Substitutions in a minibinder against a HicB family antitoxin

The target is a type II toxin-antitoxin system HicB family antitoxin from Acidobacteriota.

Target sequence: MKTLTVRFALDESGHWIATLPRVKGCHSYGRTLEEAERRIREALELFRDDVDTIAFKPDVRLPAVARRVVRQARVARKRAAEQQASSAQVARQAVKLLTERLHLSRRDAGRLLALSHQRVQQLAR

Starting binder sequence: QDVFDMSPAEFNDFFDARFDFYYENVGYGDDDDDDGGGDADELLDAIYMAFLSLYRRYWDRRRARRQ

Predicted starting complex, target first:
Amino acid sequence: MKTLTVRFALDESGHWIATLPRVKGCHSYGRTLEEAERRIREALELFRDDVDTIAFKPDVRLPAVARRVVRQARVARKRAAEQQASSAQVARQAVKLLTERLHLSRRDAGRLLALSHQRVQQLAR
Amino acid sequence: QDVFDMSPAEFNDFFDARFDFYYENVGYGDDDDDDGGGDADELLDAIYMAFLSLYRRYWDRRRARRQ
């Protein structure tokens, strides 16, 4: 499967302009990213016969004000995922201690940790 | 000189040359630069966005002529 990068940039009126850096003269525009991507795929058919086998890798560029808020949201999402992973690690260690060293049942371990029985089973593995 | 008098081939060359330059050299969209001069970046972004609007205006105008 061949992959081509498609560059999307926002114009003054809120339309997306799509270009292919590897295919000169192949561009399109649309009111949404989906429309612009569909249209540049159609335009690419004028240049190649194998378009159905090509996967697009989008490269979406935003003006500075939009980039800042998108970056903030991405960072917050990443931090939340990291916190969840850390919490799972600590909970796993606690479940193992309670059930293996203190010989508590998984039900009692779940009550002490405020975890469902299903979650305790997952963590005991 | 006048963008709207260019042939499609001339316009594509004109547009591609400037689009590639702006996309790679203006702070529009890349995450490697965090903010050295916000006002200058906003002006360049506005100029680039206006330039991108020429693409839509050119082809809309040519489509209207064919009808």

Every structure and every effect on affinity described here is computed, not measured.

The first variant puts proline in place of Glu42, a residue in the binder's second helix that only grazes the target's Arg68. Predicted affinity is essentially unchanged, and the starting design remains the incumbent. The variant cannot be placed reliably on the target, but the glutamate probably contributes little.

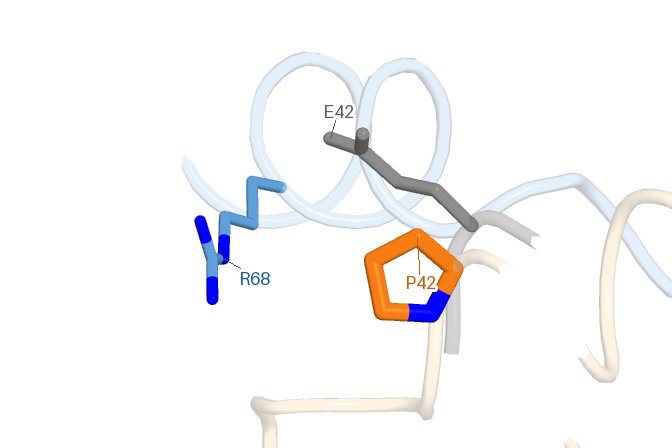
Proline in place of Glu42 near the target's Arg68, with the old side chain gray, the new one orange and target residues blue. Here and below, any dashes link polar atoms that lie close in one sampled model; some don't hold up in repeat predictions, and the text doesn't count them.

Further along that helix comes proline in place of Tyr55, which packs on the target's Ile17, His27, Ser28 and Tyr29 and hydrogen bonds to His27 and Ser28. Predicted affinity falls. The binding mode is uncertain, but proline lacks both the aromatic ring and the hydroxyl, and it may distort the helix.

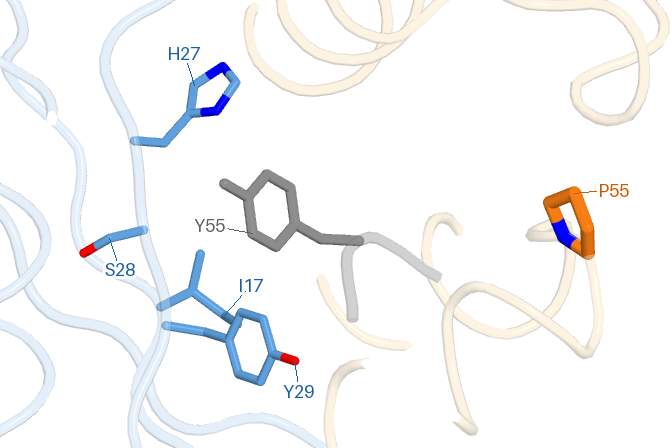
Proline in place of Tyr55, overlaid on the earlier pose, with the target's Ile17, His27, Ser28 and Tyr29.

Another variant has proline in place of Ser53, which rests on the target's Asp11 and hydrogen bonds to the backbone of Glu12. It underperforms in silico. No dependable pose emerges, though losing that bond or bending the helix could explain the decline.

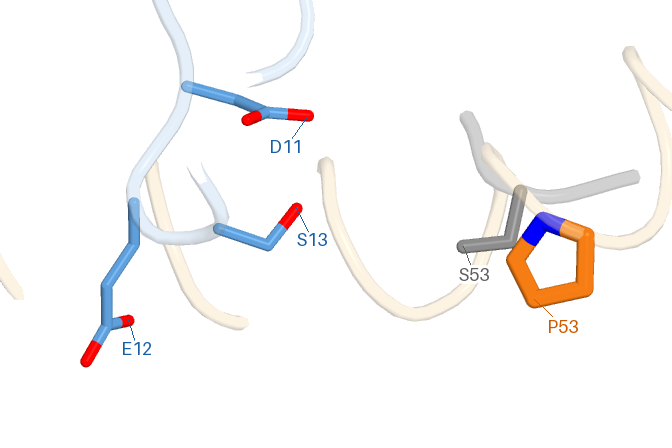
Proline in place of Ser53, with the target's Asp11, Glu12 and Ser13.

In the binder's first helix, aspartate in place of Phe19 replaces a ring that lies on the target's Arg7, Ala9 and Thr19. The substitution is expected to reduce affinity. Its contacts are unresolved, but a carboxylate is probably costly to bury against this strand surface.

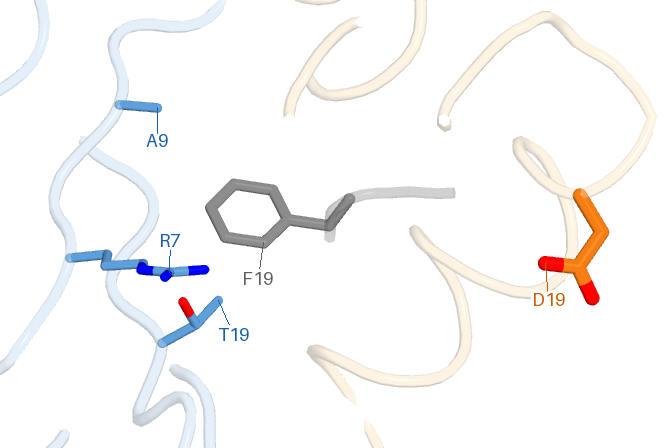
Aspartate in place of Phe19, overlaid on the earlier pose, with the target's Arg7, Ala9 and Thr19.

One turn away, leucine is tried in place of Phe15, which packs on the target's Ile17 and His27. Predicted affinity falls, and the pose is unreliable. Leucine is still hydrophobic, so this spot may need the size or flat face of a ring.

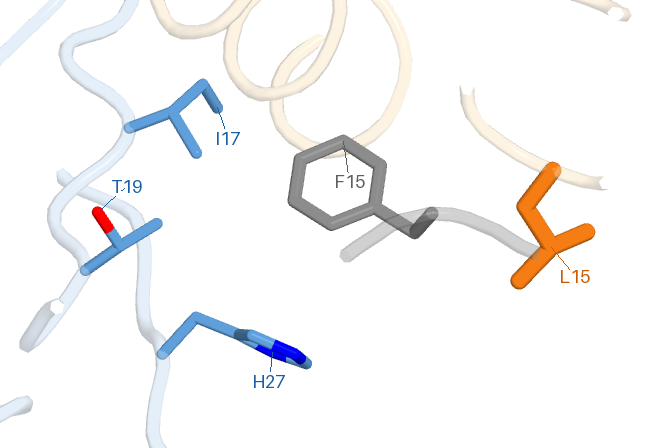
Leucine in place of Phe15, overlaid on the earlier pose, with the target's Ile17, Thr19 and His27.

Methionine in place of Arg56 alters a second-helix residue that forms a salt bridge with the target's Asp11, hydrogen bonds to Ser13 and packs on His15 and Tyr29. The variant underperforms in silico. Although its placement is unclear, methionine offers length without charge or hydrogen bond donors, which likely matter here.

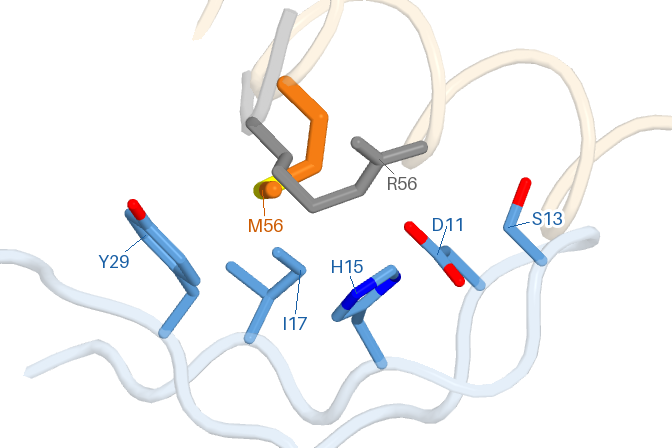
Methionine in place of Arg56, with the target's Asp11, Ser13, His15, Ile17 and Tyr29.

Next is asparagine in place of Ala50, a second-helix residue that just brushes the target's Glu12. Predicted affinity holds about level, so alanine stays. There is no trustworthy pose, but the result suits a position at the edge of the interface.

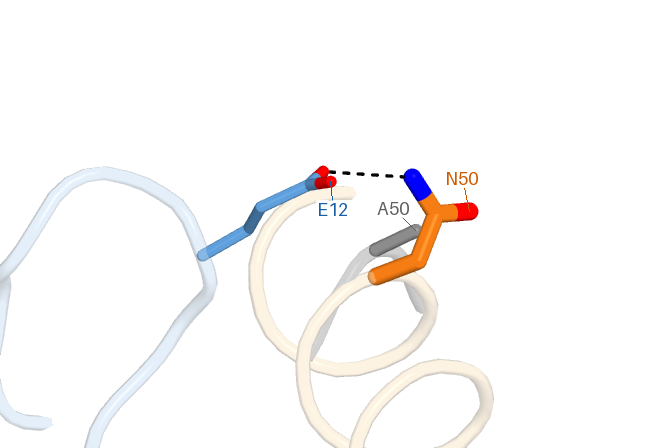
Asparagine in place of Ala50, with the target's Glu12.

One variant combines tyrosine in place of Asp16, glutamine in place of Gly29, glycine in place of Asp60 and methionine in place of Arg63. The binder's Asp16 hydrogen bonds to the target's Gly25 and His27, and its Asp60 to the target's Tyr29, while the other two make only glancing contact. Together they are expected to reduce affinity. Lost hydrogen bonds are a plausible cause, but the pose is uncertain and no single substitution can be blamed.

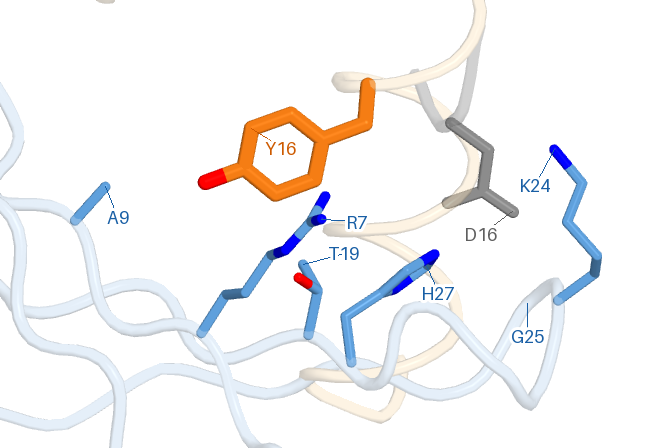
Tyrosine in place of Asp16, overlaid on the earlier pose, with target residues including Lys24, Gly25 and His27.

Histidine in place of Asp45 changes a second-helix residue that sits on the target's Pro63 and hydrogen bonds to the backbone of Ala64. Predicted affinity falls. The new arrangement is unresolved, but a compact carboxylate may accept that backbone hydrogen bond more readily than a bulkier ring.

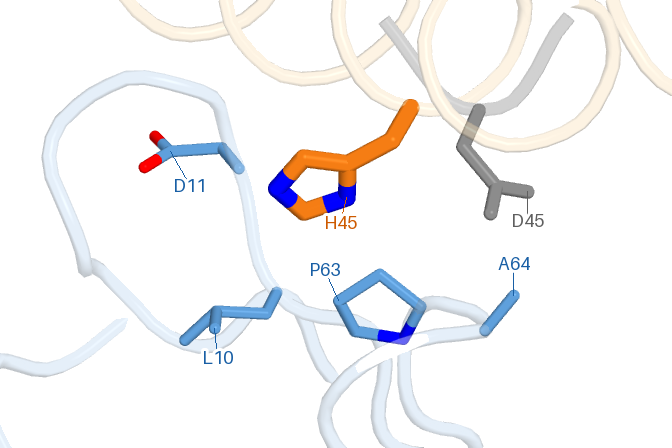
Histidine in place of Asp45, overlaid on the earlier pose, with the target's Leu10, Asp11, Pro63 and Ala64.

Glutamate in place of Arg63 reverses a charge near the end of the second helix, where the binder only skims the target's Tyr29. The variant performs about equally in silico and is not kept. Its pose is in doubt, but charge here appears to matter little.

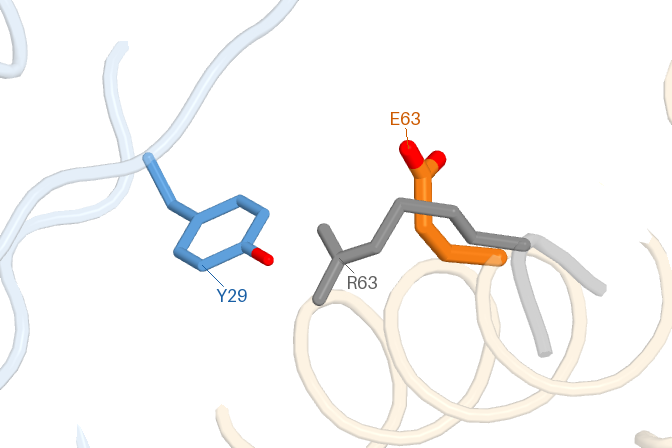
Glutamate in place of Arg63, with the target's Tyr29.

The next variant has asparagine in place of both Phe19 and Tyr23, glutamate in place of Tyr28 and isoleucine in place of Tyr48. The first three rings cover target residues including Arg7, Ala9, Arg61 and Pro63, while the binder's Tyr48 scarcely reaches the target's Ala9. Predicted affinity falls. With no firm pose, the loss of so much nonpolar surface is only a likely explanation, and the individual effects cannot be separated.

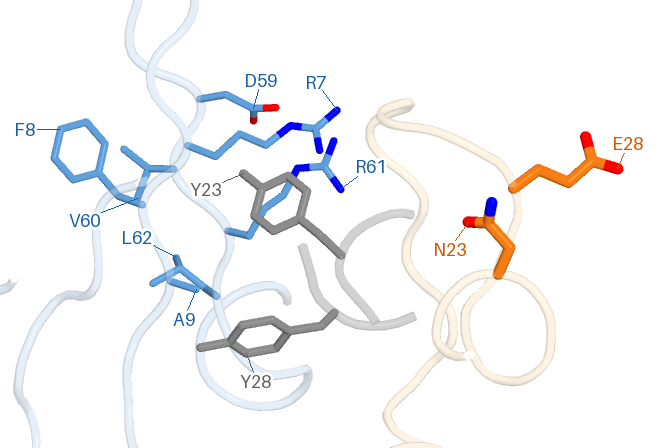
Glutamate in place of Tyr28 and asparagine in place of Tyr23, overlaid on the earlier pose, with target residues including Arg7, Asp59 and Arg61.

Another set brings glutamine in place of Asn12, glutamate in place of Asp30, leucine in place of Met49 and tryptophan in place of Tyr55. In order, the old residues touch the target's His27, graze Arg67, pack on Asp11, Glu12 and Pro63, and bridge Ile17 and the His27 strand. The combination underperforms in silico and gives no reliable pose. Each substitution is conservative, so exact shape may matter at one or more of these sites. The starting design is still the incumbent.

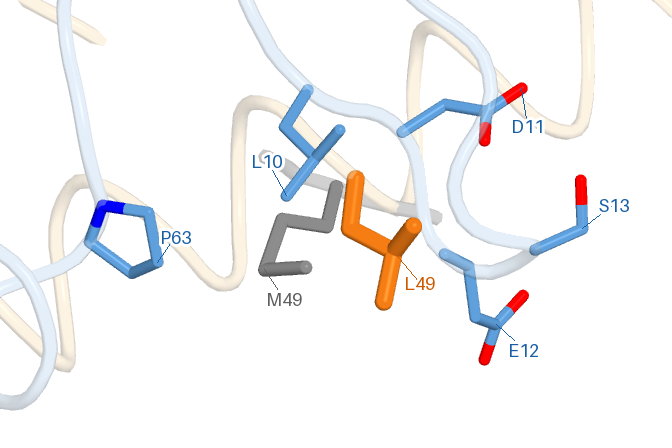
Leucine in place of Met49, overlaid on the earlier pose, with target residues including Asp11, Glu12 and Pro63.

A further variant carries alanine in place of Asp33, proline in place of Gly37, leucine in place of Glu42 and asparagine in place of Leu52. The first two lie in the binder's loop and make no steady contact, Glu42 grazes the target's Arg68, and Leu52 packs on the target's Ala9, Asp11 and Ile17. Predicted affinity rises, and this variant becomes the incumbent.

The binder's Asn52 now hydrogen bonds to the backbone of the target's Leu10 while still packing on Asp11 and Ile17. Its Pro37 rests on the target's Ala64, its Leu42 brushes the target's Val65, and Ala33 stays free. Elsewhere, the binder's Tyr48 settles on the target's Ala9 and its Ser53 gains a hydrogen bond to Glu12, while its Tyr23 and Tyr28 lose bonds to the target's backbone and Tyr28 leaves Ala9. An amide suits an exposed strand edge, and proline may stiffen the loop, but the credit belongs to the group.

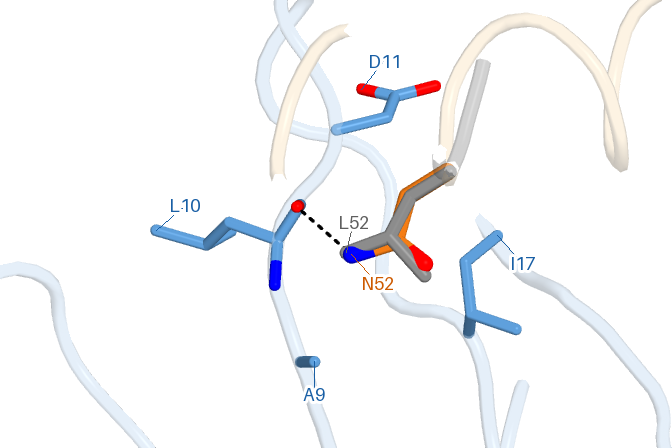
Asparagine in place of Leu52, with the target's Ala9, Leu10, Asp11 and Ile17.

On this background comes leucine in place of Phe19, whose ring now packs only on the target's Thr19. Predicted affinity rises sharply, and the variant takes over as incumbent. Leucine touches the same threonine, so the contacts do not explain the gain. Given the earlier result with aspartate, the site may want a nonpolar side chain, with a smaller one fitting this version of the interface better.

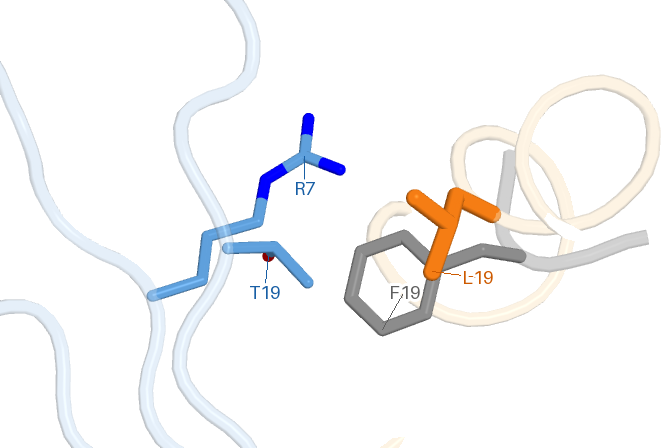
Leucine in place of Phe19, with the target's Arg7 and Thr19.

The following variant has glutamate in place of both Phe14 and Gly36, aspartate in place of Leu19 and histidine in place of Tyr48. Phe14 has no steady target contact and Gly36 skims the target's Arg68, while Leu19 and Tyr48 pack on the target's Thr19 and Ala9, respectively. The set is expected to reduce affinity greatly and is dropped. No pose is dependable. Aspartate at binder position 19 is suspect from its earlier test alone, though the others may contribute.

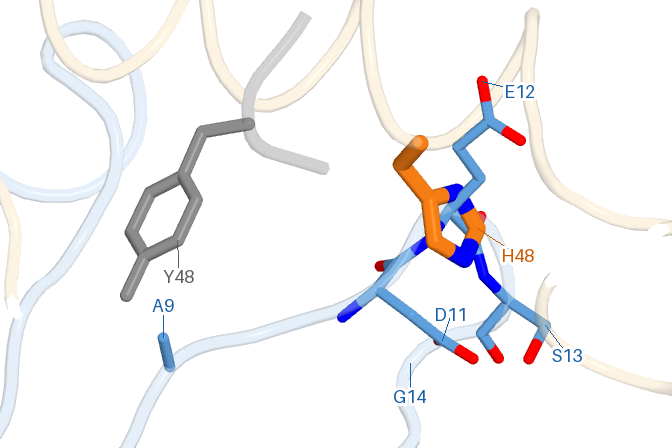
Histidine in place of Tyr48, overlaid on the earlier pose, with target residues including Ala9, Asp11 and Glu12.

Glutamate in place of Asp41 lengthens a second-helix side chain that has no lasting contact with the target. The variant outperforms the incumbent in silico and replaces it. Glu41 packs on the target's Ala64 and forms a salt bridge with Arg67, while the binder's Asp32 gains one with the target's Arg71. The extra methylene probably brings the same charge within reach of this arginine-rich helix.

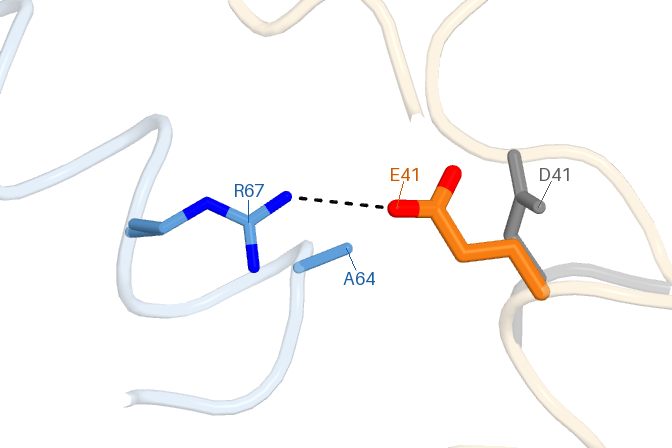
Glutamate in place of Asp41, with the target's Ala64 and Arg67.

Another variant puts phenylalanine in place of Asp31, aspartate in place of Glu41, threonine in place of Asp45 and asparagine in place of Arg56. The first two old residues form salt bridges with the target's Arg67, Asp45 bonds to the backbone of the target's Ala64, and Arg56 pairs with the target's Asp11. Predicted affinity falls steeply, so the incumbent stands. The pose is unresolved, but disturbing several charge pairs and a backbone hydrogen bond at once is a likely cause.

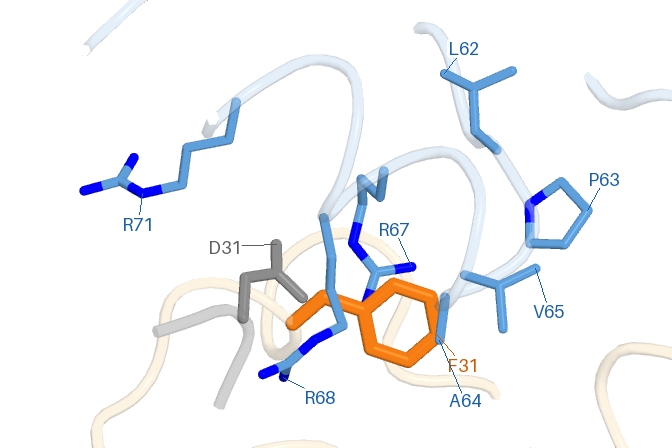
Phenylalanine in place of Asp31, overlaid on the earlier pose, with target residues including Arg67, Arg68 and Arg71.

The best design overall carries Leu19, Ala33, Pro37, Glu41, Leu42 and Asn52. Its interface is modelled with confidence, and its predicted affinity is far above that of the starting design.

Final binder sequence: QDVFDMSPAEFNDFFDARLDFYYENVGYGDDDADDGPGDAELLLDAIYMAFNSLYRRYWDRRRARRQ

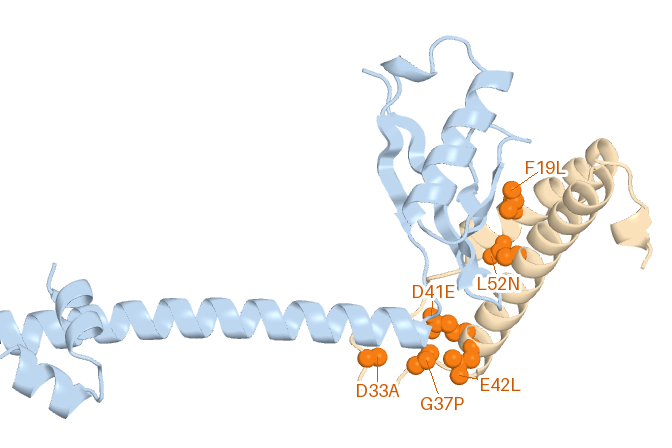
The final complex, with the target pale blue, the binder pale orange and side chains that differ from the start as orange spheres.

Against the target's strands, the predictions favor rings at binder positions 15 and 55, both on the target's His27, and leucine at 19, on the target's Thr19. They favor arginine at 56, paired with the target's Asp11, serine at 53, bonded to the target's Glu12, and aspartate at 45, bonded to the backbone of the target's Ala64. Asparagine at 52 and proline at 37 are supported only as part of a group. The target's Arg67 and Arg71 appear to want acidic partners long enough to reach them, notably glutamate at 41 alongside the loop's Asp31 and Asp32.

The predictions disfavor proline at helical contact positions 53 and 55, aspartate at 19, leucine at 15, histidine at 45 and loss of the positive charge at 56. Peripheral binder positions 42, 50 and 63 show little response to the single substitutions tried.